Redesigning a three-helix minibinder against Helicobacter TsaB

Target, the tRNA threonylcarbamoyladenosine biosynthesis protein TsaB from Helicobacter: MKHIDIALVSVHSPLLCGIYEDNILVESMQSDELLLVGLPHIFESLLPTQKQDSHYKDTRIRAIYYASGPGSFSALKLTHIFLHTLQYLYDIKLFATSSFYFTHSAYIKAFGTSYFHRDAENNIILLQNVKDLINTQDSKEGAFFLPHILDKSAFSLPAQPLYILPPV

Starting binder, 80 residues: MDKELLEEFLEATGYSSEDFEKQVKEMVDEITEEFGKPIEDLSEEDRKELFEFMRKRAEEVLKDMEEQIRIAKEELEKRK

Computed backbone of the complex, before any changes:
């Protein structure tokens, strides 16, 4: 029986899922599918069943370290419902941090011409009517990545959606 | 948006932590009833059906949520 930890970025496409042993990334998966399809597909392959021919048989997920936001409200809600259902069904621990942990950019594309921005004081706001920055759909320069080493101390947010709304 | 308005928006759209816990429990109850057995006893075939069931249920929740968000945004615009 081997225990693994999962890092999950499901606030934007593509969906990123990393498998960690002793805080080190040992395998990664990516899905360009809609979140409704990508999340179940990834976890169907990772969750153990007895006597099944699974790529990950004899492996048990101990915890999921995930981005709780910012992101689209629909993605955040779906992620929350899905992960908390798994926690209940499989006794998996959940730990959350901001989406900015998984990118080098101070900007994350929101919708239309809007961007989420984390300033030098770590405040997160929604900026509207901003031109596309270097933070585009280019996967190499891309919005998100899976760290080689998972810093678990960074996951101190509540395991619930982090909503950022427009200023009034 | 001030803190009070944000809290009203979250309550109206069902995004509050209380509503999410209730929705998760409802999902688990539906899964237990659908399969009639503990999660630990699910076969690979059951597990495939489980994720399809979760996907379909989540799709229904998202449709309702999109409508509630639209309504809430219209209400907030009227308060400007």
């Amino acid at each position: 029986m081997k225990h693994i930890d999962i890092a999950l970025v499901s606030v934007h496409s593509p969906l990123l899922c990393g498998i960690y042993e002793d805080n080190i990334l040992v395998e990664s998966m990516q899905s360009d599918e809609l979140l409704l399809v990508g999340l179940p597909h990834i976890f169907e392959s990772l969750l153990p069943t007895q006597k099944q021919d699974s790529h990950y048989k004899d492996t048990r997920i101990r915890a999921i370290y995930y981005a709780s936001g910012p992101g689209s409200f629909s993605a955040l809600k779906l992620t929350h419902i899905f992960l908390h259902t798994l926690q209940y069904l499989y006794d998996i621990k959940l730990f959350a941090t901001s989406s900015f942990y998984f990118t080098h950019s101070a900007y994350i594309k929101a919708f239309g011409t809007s961007y989420f921005h984390r300033d030098a004081e770590n405040n997160i706001i929604l900026l509207q009517n901003v031109k596309d920055l270097i933070n585009t759909q280019d996967s190499k320069e891309g919005a998100f990545f899976l760290p080689h080493i998972l810093d678990k101390s960074a996951f101190s947010l509540p395991a619930q959606p982090l909503y950022i709304l427009p200023p009034v | 948006m001030d803190k009070e308005l944000l809290e009203e928006f979250l309550e109206a759209t069902g995004y509050s932590s209380e509503d999410f816990e209730k929705q998760v429990k409802e999902m688990v109850d539906e899964i237990t009833e659908e399969f009639g057995k503990p999660i630990e006893d699910l076969s690979e075939e059951d597990r495939k059906e489980l994720f399809e069931f979760m996907r379909k249920r989540a799709e229904e929740v998202l449709k309702d949520m999109e409508e509630q968000i639209r309504i809430a945004k219209e209400e907030l615009e009227k308060r400007k």

TsaB belongs to the machinery that makes a conserved modification of tRNA. The site on it is formed by helical residues L36 to E44 and F73 to Y90, plus loop residues around T49 and P161. It is largely nonpolar, with charged residues such as K77, E44 and K51 among the greasy ones. All structures here were modelled, and whether a substitution helped, hurt or made no difference to binding was likewise computed, not measured.

In the starting model, binder helix 2 ran along the second target stretch: V24, M27, V28 and I31 met H84, T85, Y88 and L89 in turn. Helix 3 covered both stretches, with F51 and M54 near the middle and L62 and M65 further along. Each mutant below was compared with the template, meaning the best design up to that point.

Trial 1. The first mutant was L42K + R47Y. Binder L42, in the loop before helix 3, made only marginal contact with target T49. Binder R47, early in helix 3, used its side chain to hydrogen-bond to the backbone of target E44 and lay against E44 and T49. The mutant was predicted to bind worse, and the template was kept. The new side chains had no reliably modelled position. Lysine's charge in place of a nonpolar side chain may have hurt, but the two substitutions were not separated.

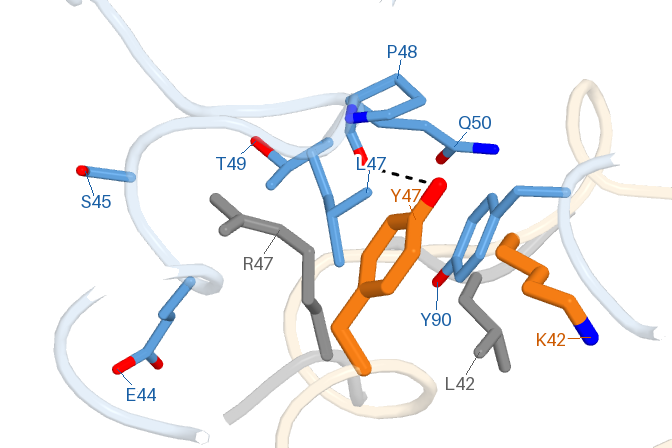
L42K and R47Y near target residues E44, L47 and T49, with old side chains gray, new ones orange and target residues blue. The close-ups each come from a single predicted structure, whose polar contacts are dashed; the text follows the consensus of the predictions, so the two can differ.

Trial 2. E44D shortened an acidic side chain at the start of helix 3, where binder E44 rested against target Q52. By the score, the mutant was level with the template, which stayed in place. The contacts of D44 could not be modelled with confidence. The preserved negative charge may be why so little changed.

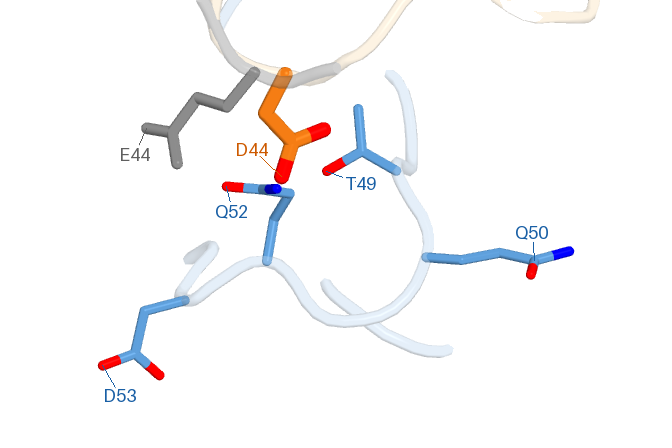
E44D laid onto the earlier design's pose, with target residues T49, Q50, Q52 and D53.

Trial 3. This mutant combined L6V + T13D + Y15V + F51H. L6 had touched target L165, and T13 had grazed K77. Y15, in the loop after helix 1, packed against F73, K77 and Y163, and its side chain hydrogen-bonded to the backbone of F73. F51 sat among P40, F43, E44, L47 and F82 of the target. The mutant was inferior by the score and was dropped. No trustworthy new contacts emerged. Polar histidine is probably a poor match for the mostly nonpolar surroundings of position 51, though any of the four could have contributed.

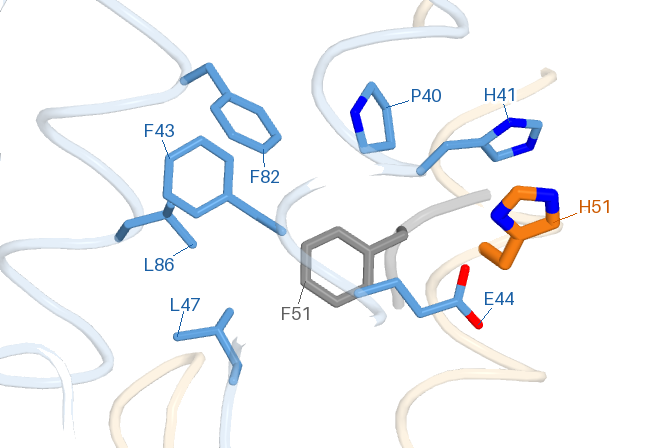
F51H laid onto the earlier design's pose, with target residues P40, F43, E44, L47 and F82.

Trial 4. Next came I31L + F51I + A58K + E59K. I31 packed on target L89, and F51 filled the spot just described. A58 lay at the edge of L36 and L78, while E59 rested on L36. The combination was predicted to diminish binding, so the template did not change. Where the replacements would sit remained uncertain. K58 would bring a charge towards two leucines, a plausible cost, but the set does not isolate it.

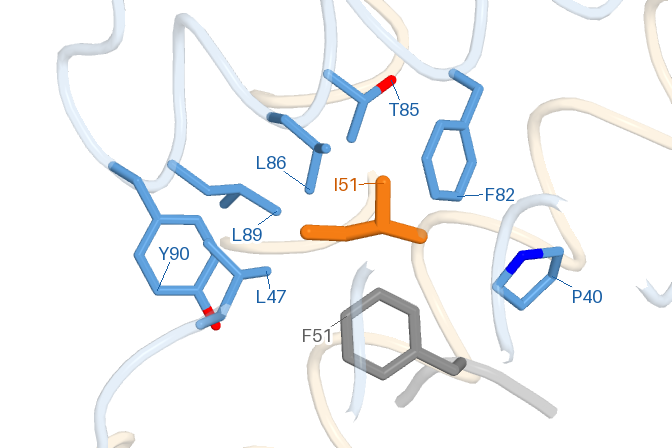
F51I laid onto the earlier design's pose, with target residues P40, L47, F82, L86 and L89.

Trial 5. L6Y + L10V + I39V + M54R touched all three helices' surroundings. L6 contacted target L165, L10 came close to Y163, I39 in the second loop packed on L89 and Y90, and M54 in helix 3 lay on F82 and T85. Again the mutant was predicted to bind worse and was not carried forward. Its interface was not modelled reliably. Arginine probably suits the F82 side of the site less well than uncharged methionine, although the other three substitutions may share the blame.

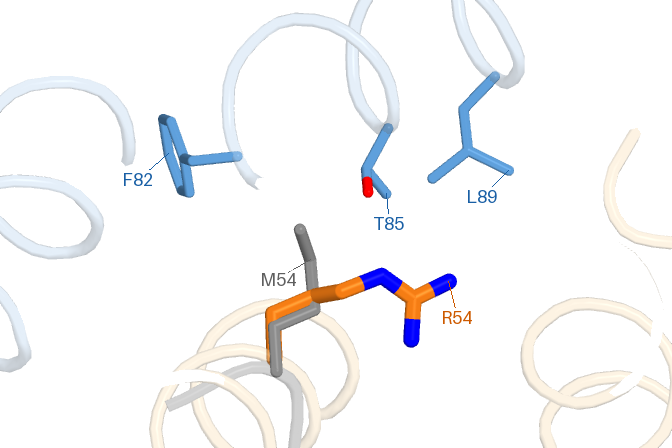
M54R, with target residues F82, T85 and L89.

Trial 6. Y15W + R55Y changed the aromatic residue that met F73, K77 and Y163, along with a helix 3 arginine that packed on target L36 and V37. The score placed this mutant below the template, which was retained. The model gave no dependable view of either new side chain. Tryptophan's extra bulk may be hard to fit at position 15, but R55Y could equally have done the damage.

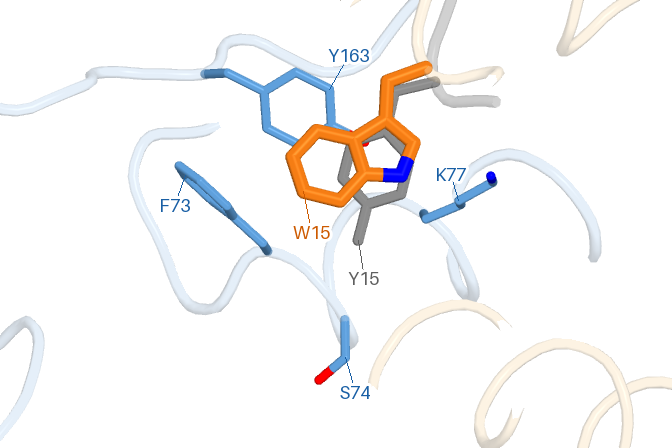
Y15W, with target residues F73, S74, K77 and Y163.

Trial 7. L42F was made alone, at the loop position that only grazed target T49. It was predicted to boost binding, and F42 entered the template. F42 itself had no lasting contact with the target. Elsewhere, binder F20 gained I81, while I39 lost L89 and R47 lost E44. These shifts do not explain the gain.

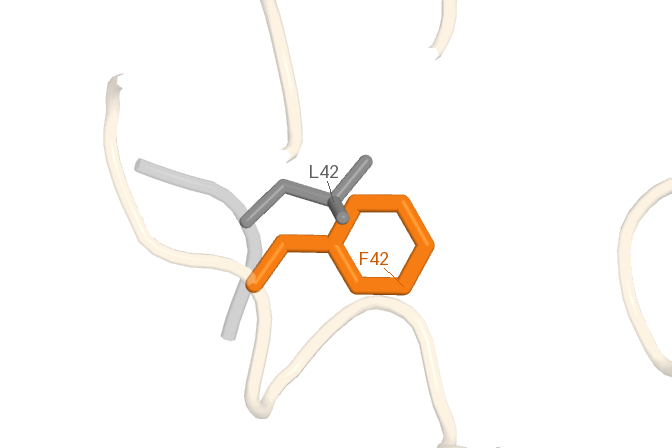
L42F in the binder, with no target residue close enough to be drawn.

Trial 8. I39Y was a single substitution in the second loop, where I39 now packed on target Y90. The mutant was predicted to bind far worse, and I39 was kept. No firm placement was found for Y39. Since both side chains can make nonpolar contacts, the tyrosine's greater size is the likelier problem.

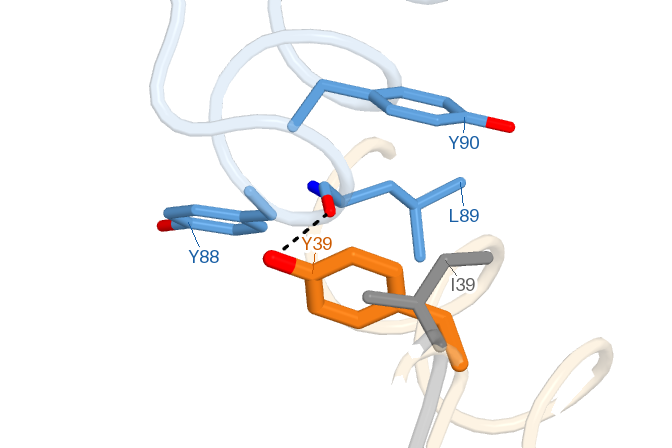
I39Y, with target residues Y88, L89 and Y90.

Trial 9. K3I + I39W + R47W + L62V followed. K3 touched target V168, I39 packed on Y90, R47 only skimmed Y90, and L62 lay on L36 and L78. By the score this mutant was far inferior, and none of its substitutions was kept. The altered interface could not be placed with confidence. A bulky tryptophan at position 39 may have been one burden, but the effect belongs to the whole set.

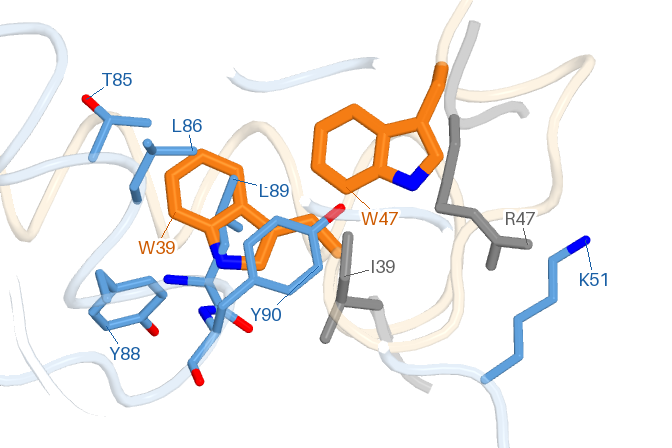
I39W and R47W laid onto the earlier design's pose, with target residues K51, L86, L89 and Y90.

Trial 10. M65I replaced the helix 3 methionine that packed on target S74 and K77. Predicted binding fell sharply, and M65 stayed. The modelled contacts of I65 were not reliable. Both residues are nonpolar, so shape probably matters: isoleucine is shorter and branched.

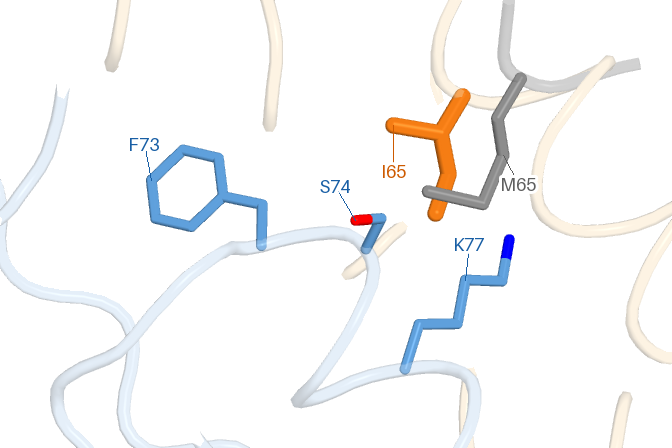
M65I, with target residues F73, S74 and K77.

Trial 11. A58G removed a methyl group from helix 3 at the margin of target L36 and L78. The mutant was superior by the score, and G58 joined the template. G58 remained at the same margin. Binder F20 gained Q160 but lost I81, and I39 again reached L89. The small contact changes leave the cause open, especially as glycine usually makes a helix less stable.

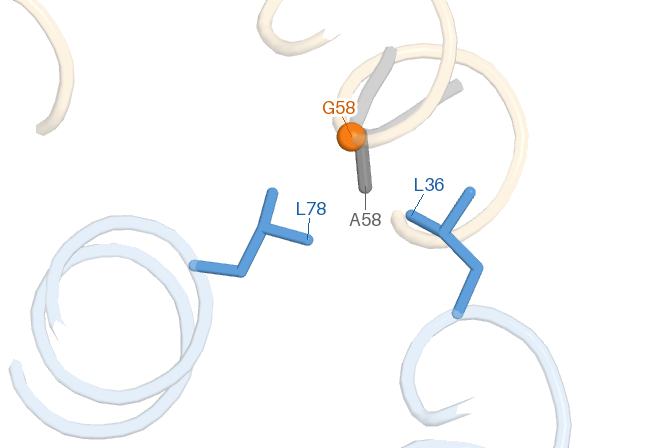
A58G, with target residues L36 and L78.

Trial 12. I31F put an aromatic ring in the middle of helix 2, where I31 packed on target L89. This mutant was predicted to bind far worse than the template, so I31 remained. F31 had no well-defined contacts. With nonpolar character preserved, the larger ring may simply have been too big.

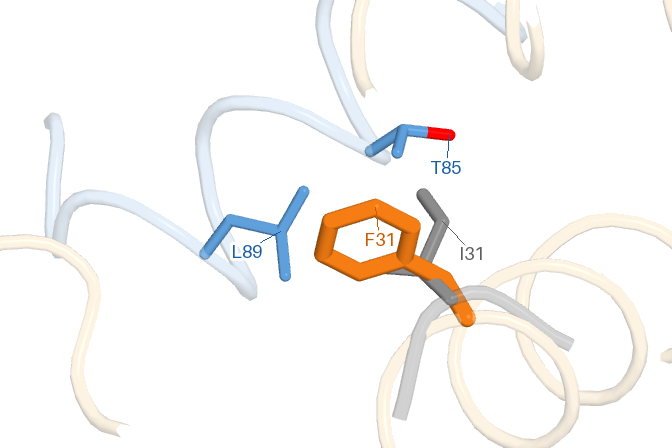
I31F, with target residues T85 and L89.

Trial 13. F20L + R47L introduced two leucines. F20, in helix 2, packed on target H80, H84, Q160 and P161, and R47 touched P48. The pair was predicted to bind better, and both leucines were carried forward. L20 now met K77, H80 and P161, while L47 packed on target E44, L47 and T49. The backbones of binder F42 and target Q50 also formed a hydrogen bond, although the salt bridge from binder D19 to K77 disappeared. A nonpolar residue facing target L47 may have helped, but the two substitutions cannot be credited separately.

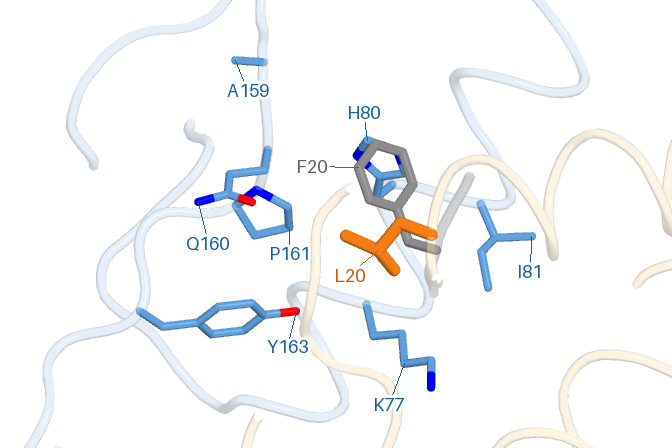
F20L, with target residues K77, H80, Q160 and P161.

Trial 14. A12S altered a helix 1 residue that had no lasting contact with the target. There was essentially no predicted difference, and A12 was retained. S12 also stayed clear of the target, which fits the flat result.

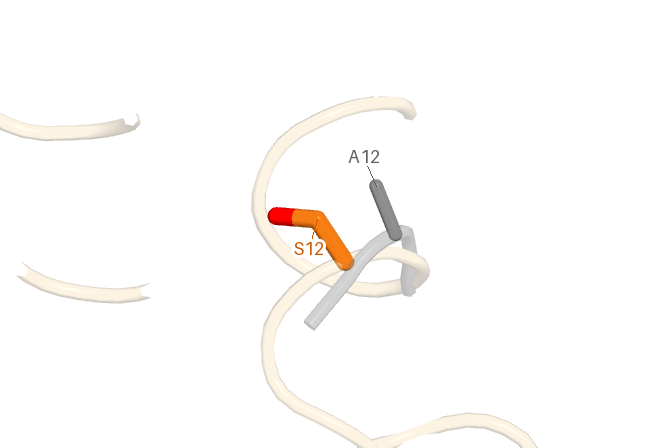
A12S in the binder, with no target residue close enough to be drawn.

Trial 15. K3D + Y15F + I39V + F51L changed four positions. K3 no longer had a steady contact, Y15 packed on target F73 and Y163, I39 on L89 and Y90, and F51 on P40, F43, E44, L47 and F82. Predicted binding improved, and all four substitutions entered the template. D3 stayed free of the target. F15 kept F73 and Y163 and added K77, V39 held both of its contacts, and L51 retained P40, E44 and F82. Binder E44 also gained T49. The new side chains at 15, 39 and 51 all suit a nonpolar surface, but the gain belongs to the group.

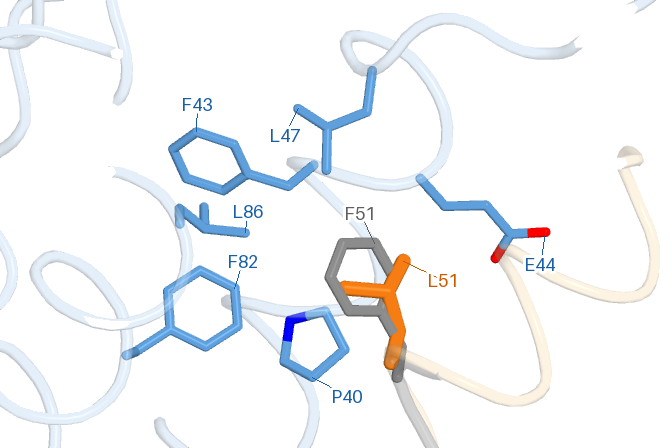
F51L, with target residues P40, F43, E44, L47 and F82.

Trial 16. The set F15E + E44M + K48I + M54V was tried next. F15 packed on target F73, K77 and Y163, binder E44 on T49 and K51, K48 on target E44, and M54 on F82, T85 and L86. The mutant was far inferior by the score, and the template stood. Its new contacts were too uncertain to interpret. Losing two charges that lay beside opposite charges on the target is one plausible cost, but the four effects were not separated.

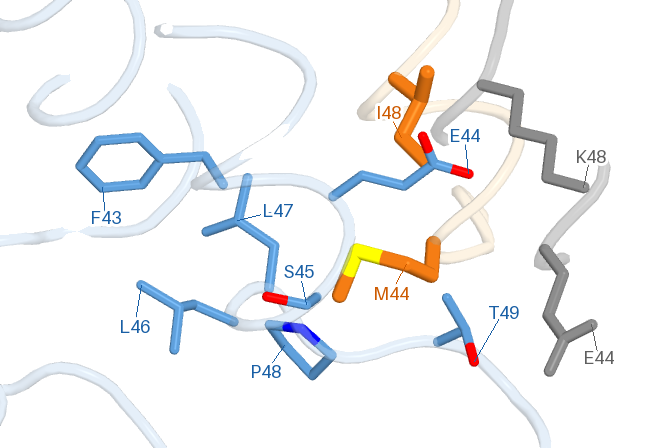
E44M and K48I laid onto the earlier design's pose, with target residues E44, L47, P48 and T49.

Trial 17. V39T exchanged a nonpolar side chain for a polar one of similar size, at the loop position packing on target L89 and Y90. Predicted binding was practically unchanged, and V39 was kept. T39 held both contacts and added a side-chain hydrogen bond to the backbone of L89. That extra bond may have offset the loss of nonpolar surface.

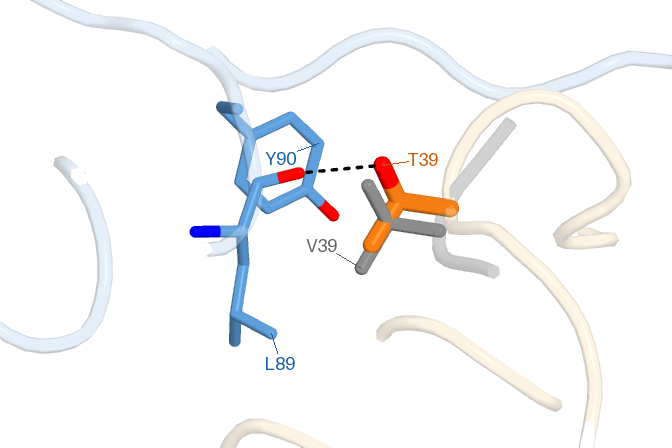
V39T, with target residues L89 and Y90.

The best design overall was the mutant from trial 15. It carries K3D, Y15F, F20L, I39V, L42F, R47L, F51L and A58G, and is predicted to bind far better than the starting binder.

Best design: MDDELLEEFLEATGFSSEDLEKQVKEMVDEITEEFGKPVEDFSEEDLKELLEFMRKRGEEVLKDMEEQIRIAKEELEKRK

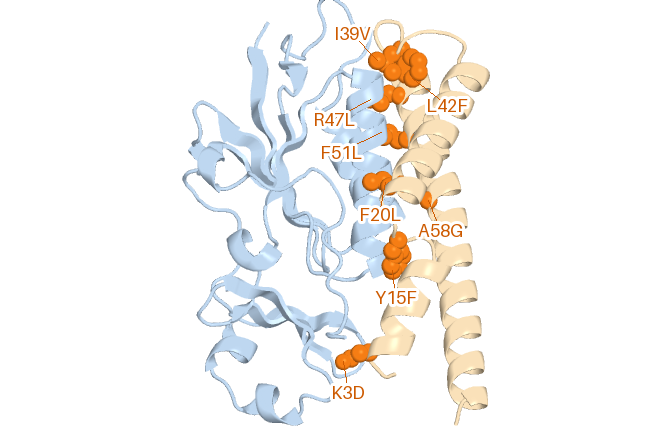
The whole complex, with the target pale blue, the binder pale orange and the side chains that differ from the start shown as orange spheres.

What this target wants from a binder

The predictions favor a nonpolar core spread over helices 2 and 3. In helix 2, V24, M27, V28 and I31 follow the target from H84 to L89. Only I31 was tested there, and phenylalanine alone was strongly disfavored. In helix 3, L47, L51, M54, L62 and M65 carry much of the contact. M65 is best left alone, since even isoleucine was predicted to cost a lot. Leucine looks suitable at 47 and 51, though it arrived there alongside other substitutions.

Position 39 calls for a compact side chain: valine and threonine scored alike, whereas tyrosine alone was heavily penalized. Position 15 seems to want a phenylalanine or tyrosine against F73 and Y163. Valine, tryptophan and glutamate there appeared only in losing groups, so that lesson is less certain.

Charge is best placed opposite its partner. In the best model, binder D19 forms a salt bridge with target K77, K48 lies by target E44, and binder E44 lies by K51. Charged side chains facing the nonpolar patches, as in A58K and M54R, are better avoided, although neither was tested alone. F42 and G58 each improved the prediction singly, for reasons the contacts do not reveal.